Interviewer: A binder for this site on myohemerythrin-1 from Phascolopsis gouldii has to cover helices where nonpolar side chains lie among charged and polar ones. How does it shield the former from water while giving the latter partners?

The target sequence is: PFDIPEPYVWDESFRVFYDNLDDEHKGLFKGVFNCAADMSSAGNLKHLIDVTTTHFRNEEAMMDAAKYENVVPHKQMHKDFLAKLGGLKAPLDQGTIDYAKDWLVQHIKTTDFKYKGKL

The starting design, a 63-residue minibinder, is: SPQEERDERRLIALQNDWEDRVRRAQRNAGSRVAVELERRVRNAHKAFMTFTTEFIARRIAAQ

Predicted structure:
């Protein structure tokens, strides 16, 4: 499995080579990091949900415009994760933080990497 | 570890299977078999989500 960075910060191993998406991914790492740093913060949780929602919308729009062949299951993975985030309430527990960290790393490296060069 | 490598390969395989079934269902949209192919898509999606949840849970427990 792909290593979870410590500290939890985007690094070049996560690059998908679309500047806007790479910048948005950096924001997702920061959002998860901030929730981990203050698990009682409902504001940090709301921010994470908002940036994730916006990022998924932008990424899906690029996949749609390119007629990316795997857009349908990719959108479903996004929908499933947003449903999980939307069911959370602060204070968060460590298991939830660890899940989000692992999910994002796996999603980028197993799923997002598939669209490199195709959008 | 060898177990984590096997689990990762299985995760990737489940994702690939789900993707393949979606493409097959798309190619057969509107046909007599479309309902059955869409059912297989839903089953593949569930299998992937179930395994992903279990995979991540095992990684957390091994901490």
């Amino acid at each position: 499995p792909f290593d979870i960075p410590e500290p939890y910060v985007w690094d070049e191993s996560f690059r998908v080579f679309y500047d806007n998406l790479d910048d948005e991914h950096k924001g997702l790492f920061k959002g998860v990091f901030n929730c981990a740093a203050d698990m009682s913060s409902a504001g940090n949780l709301k921010h994470l949900i908002d940036v994730t929602t916006t990022h998924f919308r932008n990424e899906e729009a690029m996949m749609d415009a390119a007629k990316y062949e795997n857009v349908v299951p990719h959108k479903q993975m996004h929908k499933d994760f947003l449903a999980k985030l939307g069911g959370l309430k602060a204070p968060l527990d460590q298991g939830t933080i660890d899940y989000a960290k692992d999910w994002l790393v796996q999603h980028i490296k197993t799923t997002d990497f598939k669209y490199k060069g195709k959008l | 570890s060898p177990q984590e490598e096997r689990d990762e390969r299985r995760l990737i395989a489940l994702q690939n299977d789900w993707e393949d079934r979606v493409r097959r269902a798309q190619r057969n949209a509107g046909s007599r078999v479309a309902v059955e192919l869409e059912r297989r898509v839903r089953n593949a999606h569930k299998a992937f989500m179930t395994f992903t949840t279990e995979f991540i849970a095992r990684r957390i427990a091994a901490q």

Designer: It presents two helices with a similarly mixed surface. Every structure and outcome here is a computed prediction, with no binding measurements behind it. Each trial modifies the best design so far, the incumbent, and is compared with it.

Interviewer: Binder Glu54, on helix 2, has no lasting contact with the target. Does the Glu54 to Gln variant hold on more tightly?

Designer: Seemingly not; its predicted grip loosens, so the starting design stays. Gln54 finds no partner either, and binder Glu8 loses contact with target Phe2. The local contacts do not explain the decline.

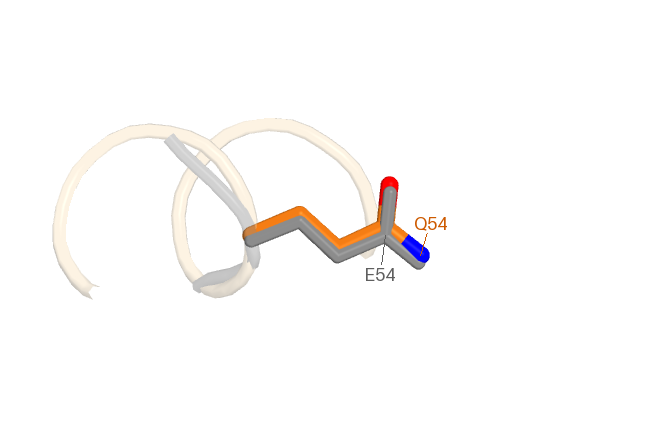
Glu54 to Gln, with the old side chain gray and the new one orange; target residues, blue in close-ups, are too distant to appear. The close-ups each come from a single predicted structure, whose polar contacts are dashed; the discussion ignores those that don't recur across predictions.

Interviewer: Binder Thr53, on helix 2, only grazes target Tyr99. Predict the consequence of Thr53 to Asp for engagement.

Designer: Stronger engagement is predicted, and this becomes the incumbent. Asp53 forms a salt bridge with target Lys84 and a hydrogen bond to Tyr99. The carboxylate plausibly satisfies partners that neutral threonine leaves unused.

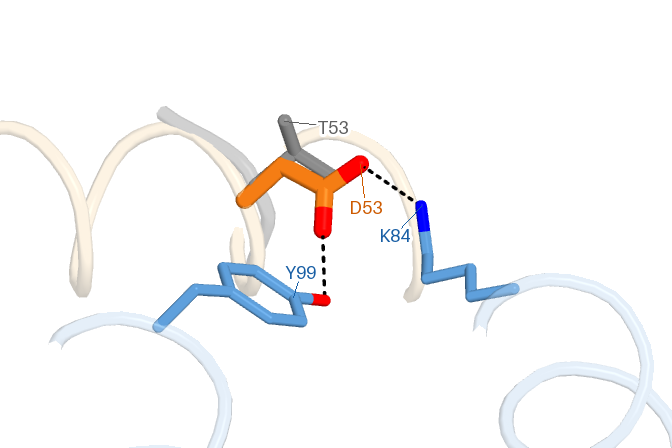
Thr53 to Asp, with target Lys84 and Tyr99.

Interviewer: Binder Ile60, late in helix 2, rests against target Asp98. How would binding shift with Ile60 to Leu?

Designer: It is predicted to weaken greatly, so Ile60 stays. Leu60 still meets Asp98, while binder Glu5 reaches target Pro1 and binder Ile12 reaches target Thr110. Side-chain branching may matter, but these contacts offer no clear explanation.

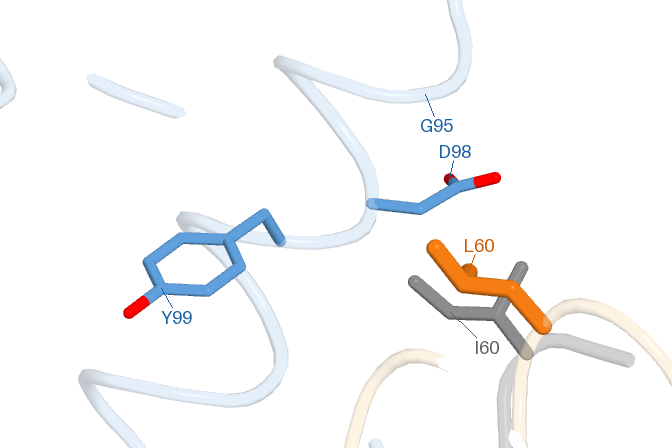
Ile60 to Leu, with target Gly95, Asp98 and Tyr99.

Interviewer: Binder Ile56, on helix 2, sits against target Tyr99, Asp102 and Trp103. Does Ile56 to His tighten the hold?

Designer: Seemingly not; the modelled grip stays similar, and Ile56 remains. Histidine keeps those neighbours, touches target Gln106 and hydrogen-bonds to Asp102, but binder Asp53 loses its bond to Tyr99. The gains and losses may cancel.

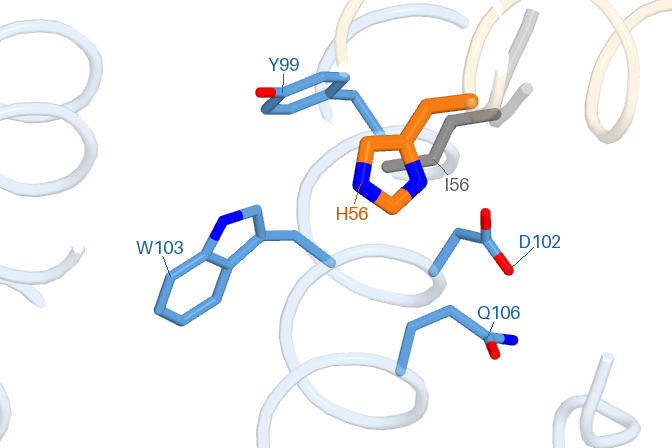
Ile56 to His, with target Tyr99, Asp102, Trp103 and Gln106.

Interviewer: Binder Glu8, on helix 1, touches target Phe2, and binder Phe55, on helix 2, touches target Gln106. What do Glu8 to Leu and Phe55 to Ser together mean for engagement?

Designer: Much weaker predicted engagement, and both are dropped. The binder can no longer be placed reliably. Losing an aromatic surface or a charge could be responsible, but their effects cannot be separated here.

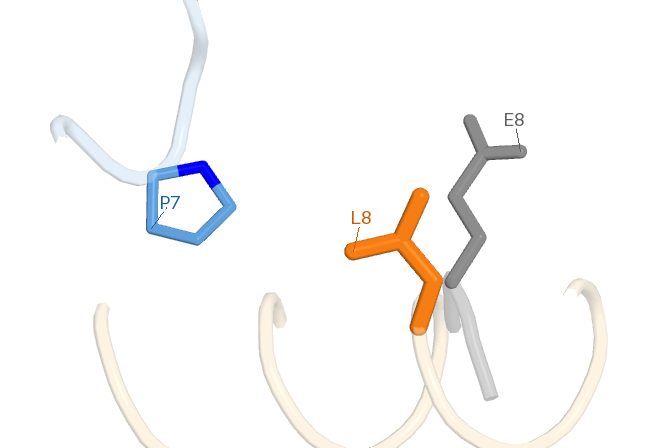
Glu8 to Leu, with the old binder laid onto the new pose and target Pro7 drawn.

Interviewer: Binder Trp18, on helix 1, lies across target Pro73, Gln76 and Met77. How would binding respond to Trp18 to Phe?

Designer: It would be expected to weaken sharply, so Trp18 stays. Phenylalanine reaches the same residues, though contacts shift elsewhere and binder Phe55 leaves target Gln106. The smaller ring probably covers this largely nonpolar patch less fully.

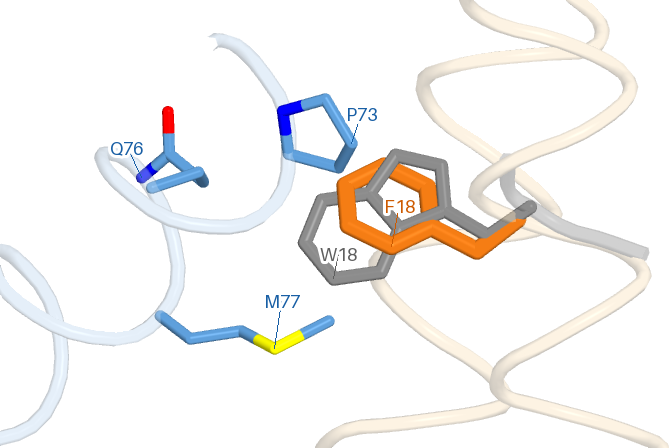
Trp18 to Phe, with target Pro73, Gln76 and Met77.

Interviewer: Binder Val22, on helix 1, touches target Val72 and Pro73. Binder His45, on helix 2, touches target Gln76 and hydrogen-bonds to Asp80. Do Val22 to Ala and His45 to Tyr give a firmer grip?

Designer: Apparently not; the predicted grip is far looser, and neither is kept. Ala22 loses Val72, while Tyr45 retains both partners. Binder Asp53 also loses its salt bridge to target Lys84. Either reduced nonpolar cover or the bulkier ring could be the cause.

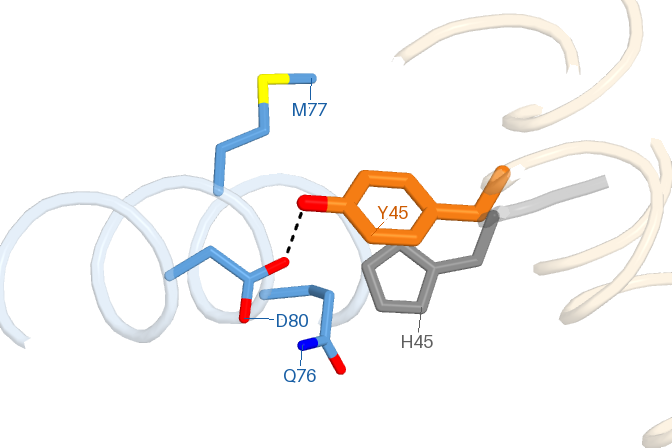
His45 to Tyr, with target Gln76, Met77 and Asp80.

Interviewer: Binder Arg23, on helix 1, hydrogen-bonds to Asn70 in a target loop. Predict the effect of Arg23 to Gln.

Designer: Computed engagement is far weaker, so Arg23 stays. The binder's position becomes uncertain, which leaves no dependable contacts from which to infer a reason.

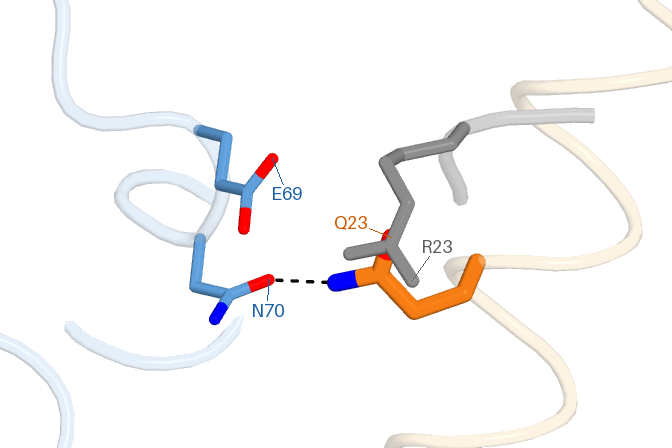
Arg23 to Gln, with target Glu69 and Asn70.

Interviewer: Back at binder Ile60, against target Asp98, how would binding shift with Ile60 to Arg?

Designer: The prediction leans toward weaker binding, with some doubt, and Ile60 stays. Arg60 forms a salt bridge with Asp98 and touches target Gly95. However, binder Asp53 loses its bridge to target Lys84, and binder Arg59 sits less snugly against target Asp102. The new charge pair may not repay those losses.

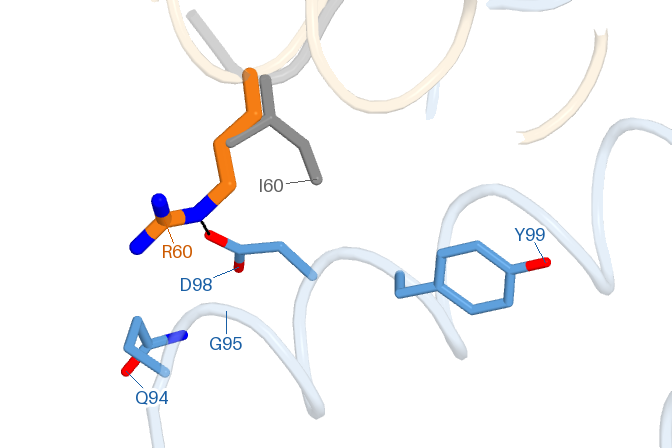
Ile60 to Arg, with target Gln94, Gly95, Asp98 and Tyr99.

Interviewer: On helix 2, binder Met49 touches target Asp80, while binder Arg59 forms a salt bridge with target Asp102 and hydrogen-bonds to the backbone of target Phe2. Does a variant with Met49 to Ile and Arg59 to Met hold tighter?

Designer: Seemingly not; its modelled grip loosens drastically, and both are discarded. No trustworthy bound arrangement emerges. Methionine cannot reproduce arginine's polar bonds, and isoleucine suits helices less well than methionine, so either mutation could contribute.

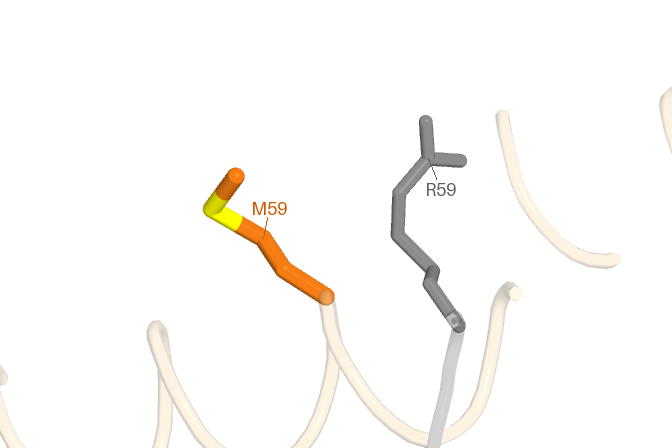
Arg59 to Met, with the old binder laid onto the new pose and no target residue near enough to draw.

Interviewer: Binder Gln15, on helix 1, touches target Met77 and hydrogen-bonds to Thr111. What follows for engagement from Gln15 to Thr, combined with Ile60 to Leu beside target Asp98?

Designer: Far weaker predicted engagement, with no reliable placement, so the incumbent stands. Leu60 already fares badly alone, so this says little about threonine.

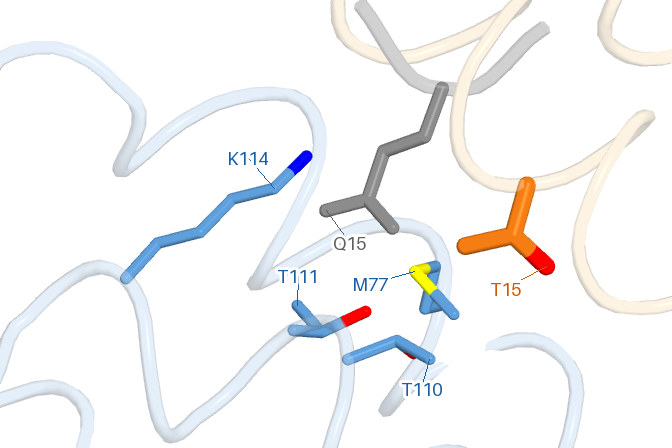
Gln15 to Thr, with target Met77, Thr110, Thr111 and Lys114.

Interviewer: How would binding shift if that same glutamine, beside target Met77 and Thr111, changed alone, Gln15 to Leu?

Designer: It is predicted to strengthen slightly, and Leu15 joins Asp53 in the incumbent. Leucine gives up the hydrogen bond but touches target Met77, Thr110, Thr111 and Lys114. Covering their carbon-rich portions seems to be worth a little more than that bond.

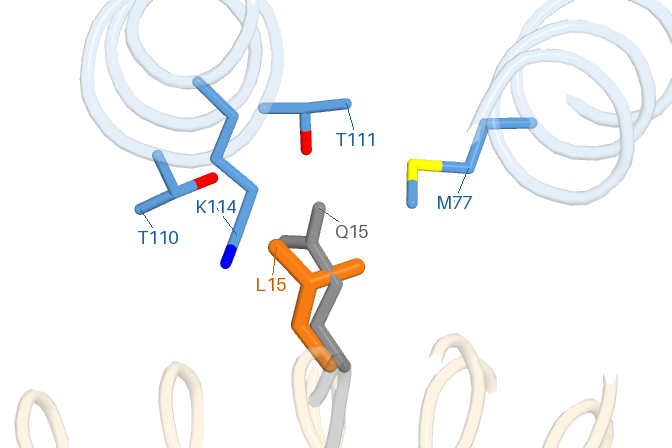
Gln15 to Leu, with target Met77, Thr110, Thr111 and Lys114.

Interviewer: Binder Asp53 now pairs with target Lys84 and both touches and hydrogen-bonds to Tyr99. Does the reversal, Asp53 to Thr, hold more tightly?

Designer: Seemingly not; the predicted grip stays similar, and Asp53 is retained. Threonine merely brushes Tyr99, while binder Gln63 gains a hydrogen bond to target Asp98. That may compensate, or aspartate's earlier advantage may depend on the surrounding sequence.

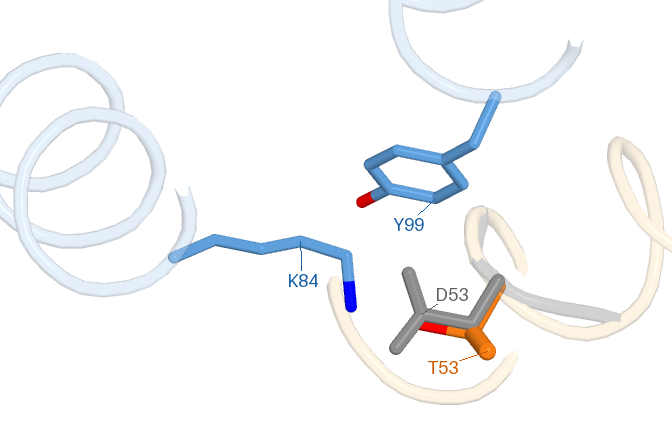
Asp53 to Thr, with target Lys84 and Tyr99.

Interviewer: Binder Glu19, on helix 1, lies against target Asn70, Pro73 and Lys114, forming a salt bridge with the lysine. Predict the consequence of Glu19 to Gln.

Designer: Much weaker engagement is expected, so Glu19 stays. Glutamine still touches Asn70 and Pro73 but offers Lys114 only a hydrogen bond. Since the side chains are nearly the same size, the missing charge is the likely cause.

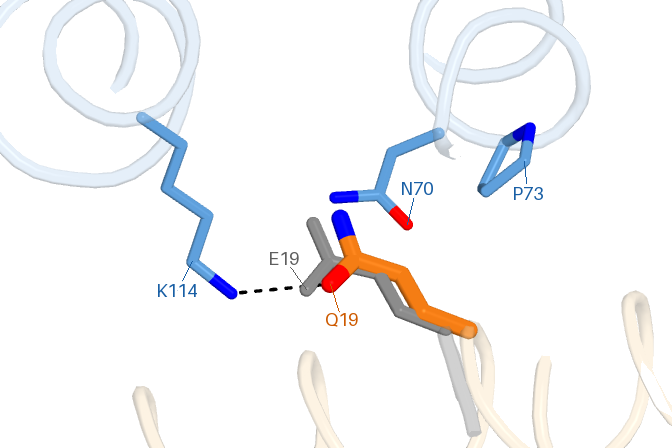
Glu19 to Gln, with target Asn70, Pro73 and Lys114.

Interviewer: Take that glutamate again, along with binder Phe55 against target Gln106. How would binding move with Glu19 to Asp and Phe55 to Ser?

Designer: It weakens in the prediction, and neither carries forward. Asp19 keeps the salt bridge to target Lys114 but no longer touches Pro73, and Ser55 hardly reaches Gln106. Binder Arg59 also loses its bond to target Phe2. Shortening either side chain could account for the result.

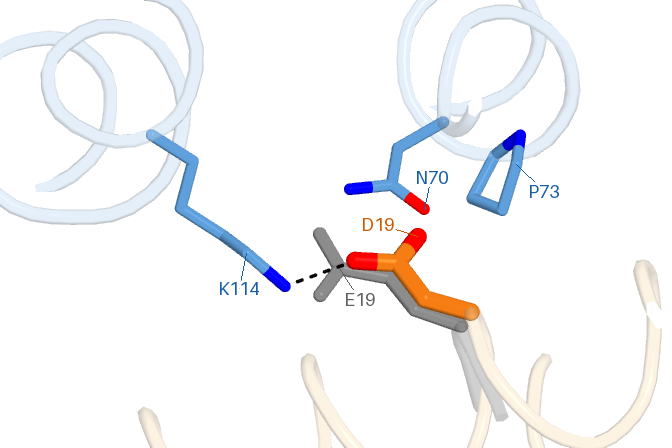
Glu19 to Asp, with target Asn70, Pro73 and Lys114.

Interviewer: Binder Trp18 still covers target Pro73, Gln76 and Met77. Does Trp18 to Leu improve the grip?

Designer: Apparently not; the computed grip is far looser, and Trp18 remains. The binder has no well-defined position. Together with the phenylalanine result, this suggests that the patch needs tryptophan's broad ring system.

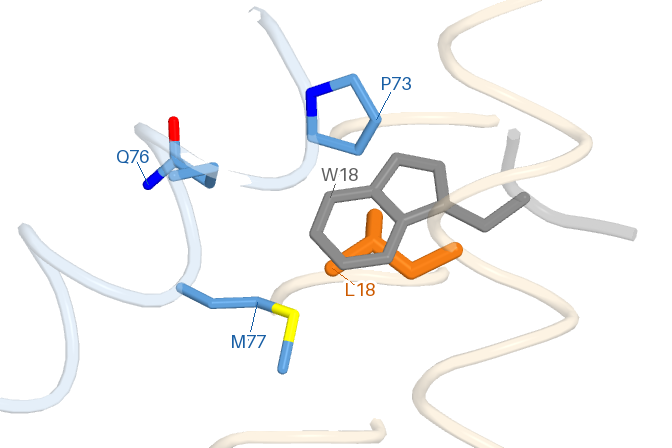
Trp18 to Leu, with target Pro73, Gln76 and Met77.

Interviewer: Binder Ile12, on helix 1, just skims target Phe2 and Thr110. What does Ile12 to Phe do to engagement?

Designer: Essentially no change is predicted, so Ile12 stays. The ring makes fuller contact with both, and binder Leu11, Phe55 and Arg59 also settle against target Phe2. Losses elsewhere, including binder Glu8 against target Pro1, may offset that.

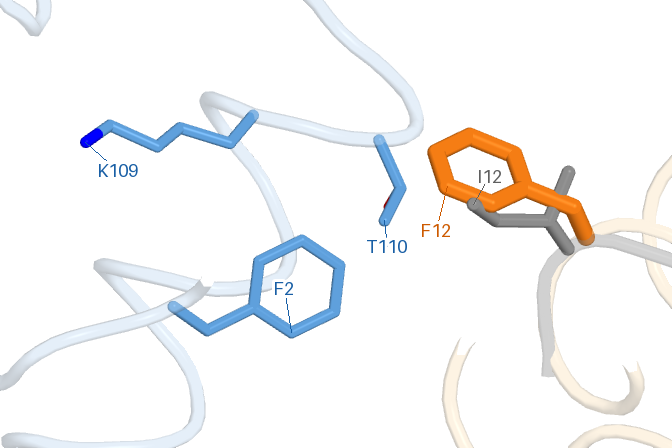
Ile12 to Phe, with target Phe2, Lys109 and Thr110.

Interviewer: On helix 2, binder Met49 touches target Asp80, while binder Thr52 has no consistent partner. How would binding shift with Met49 to Ser and Thr52 to Gln?

Designer: It is predicted to strengthen, and both enter the incumbent. Ser49 scarcely meets Asp80, while Gln52 hydrogen-bonds to target Gln106. Glutamine's longer reach may help, as may removing a greasy side chain from beside a carboxylate, but neither mutation can be credited alone.

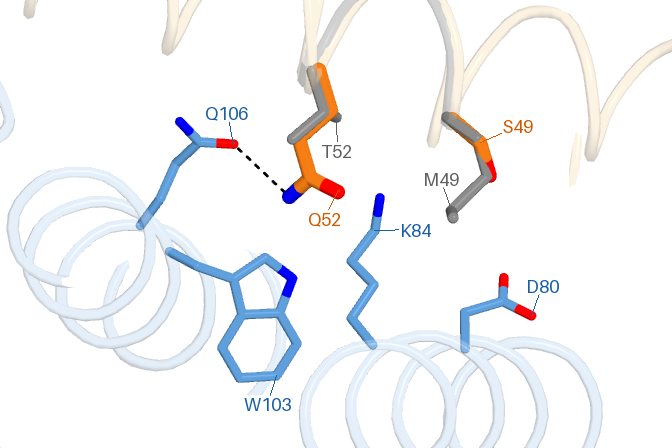
Met49 to Ser and Thr52 to Gln, with target Asp80, Lys84, Trp103 and Gln106.

Interviewer: In this incumbent, binder Arg23 still hydrogen-bonds to target Asn70. Does Arg23 to Gln tighten the hold here?

Designer: Seemingly not; the modelled grip stays similar, and Arg23 is kept. Gln23 preserves the bond to Asn70. Binder Ile12 and Leu15 gain contact with target Thr110, while binder Gln52 loses its bond to target Gln106. The same mutation is very costly in the earlier design, so its effect appears to depend on the rest of the binder.

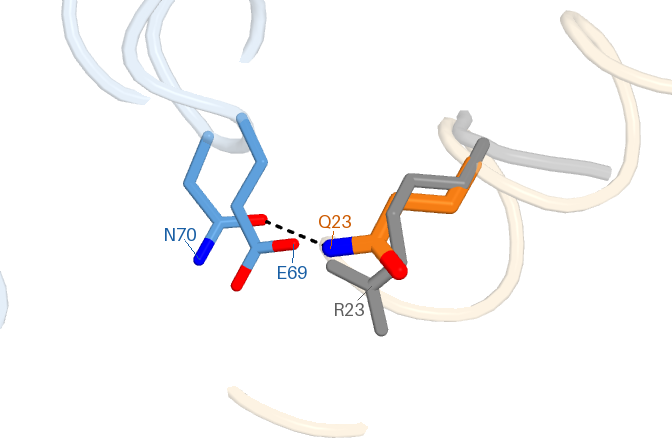
Arg23 to Gln, with target Glu69 and Asn70.

Interviewer: Which design ranks best overall?

Designer: The one carrying Gln15 to Leu, Met49 to Ser, Thr52 to Gln and Thr53 to Asp. It is predicted to bind far better than the start, and its interface is modelled with confidence.

Its sequence is: SPQEERDERRLIALLNDWEDRVRRAQRNAGSRVAVELERRVRNAHKAFSTFQDEFIARRIAAQ

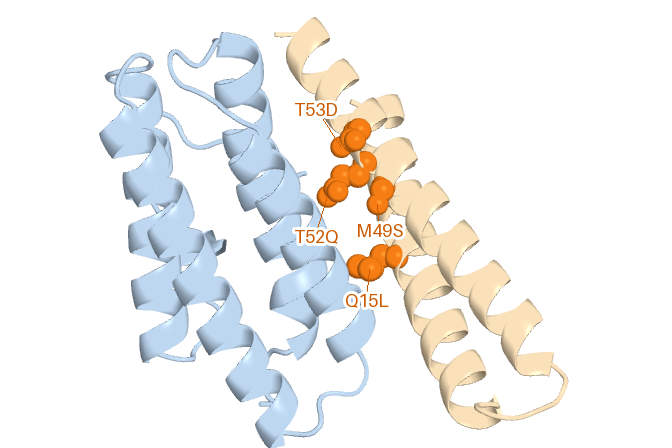
The whole final complex, with the target pale blue, the binder pale orange and side chains that differ from the start as orange spheres.

Interviewer: What does this target want from a binder?

Designer: On binder helix 1, the predictions favor tryptophan at 18 over target Pro73, Gln76 and Met77, and glutamate at 19 against target Lys114. Leucine at 15, beside target Met77, brings a small benefit. Arginine at 23 is the safer partner for target Asn70, since glutamine is tolerated in only one of the two backgrounds.

On helix 2, they favor isoleucine at 60 against target Asp98, and serine at 49 together with glutamine at 52, which reaches target Gln106. Aspartate at 53 suits target Lys84 and Tyr99, although its advantage varies with context. Binder Glu8, Val22, His45, Phe55 and Arg59 are prudent to keep, but the evidence for them comes only from paired mutations.

The predictions argue against shrinking binder Trp18, neutralizing Glu19 or even Glu54, which has no steady partner, and replacing Ile60 with leucine or, less certainly, arginine. Nor do they reward added contact for its own sake: phenylalanine at 12 and histidine at 56 both touch the target more fully without improving predicted binding.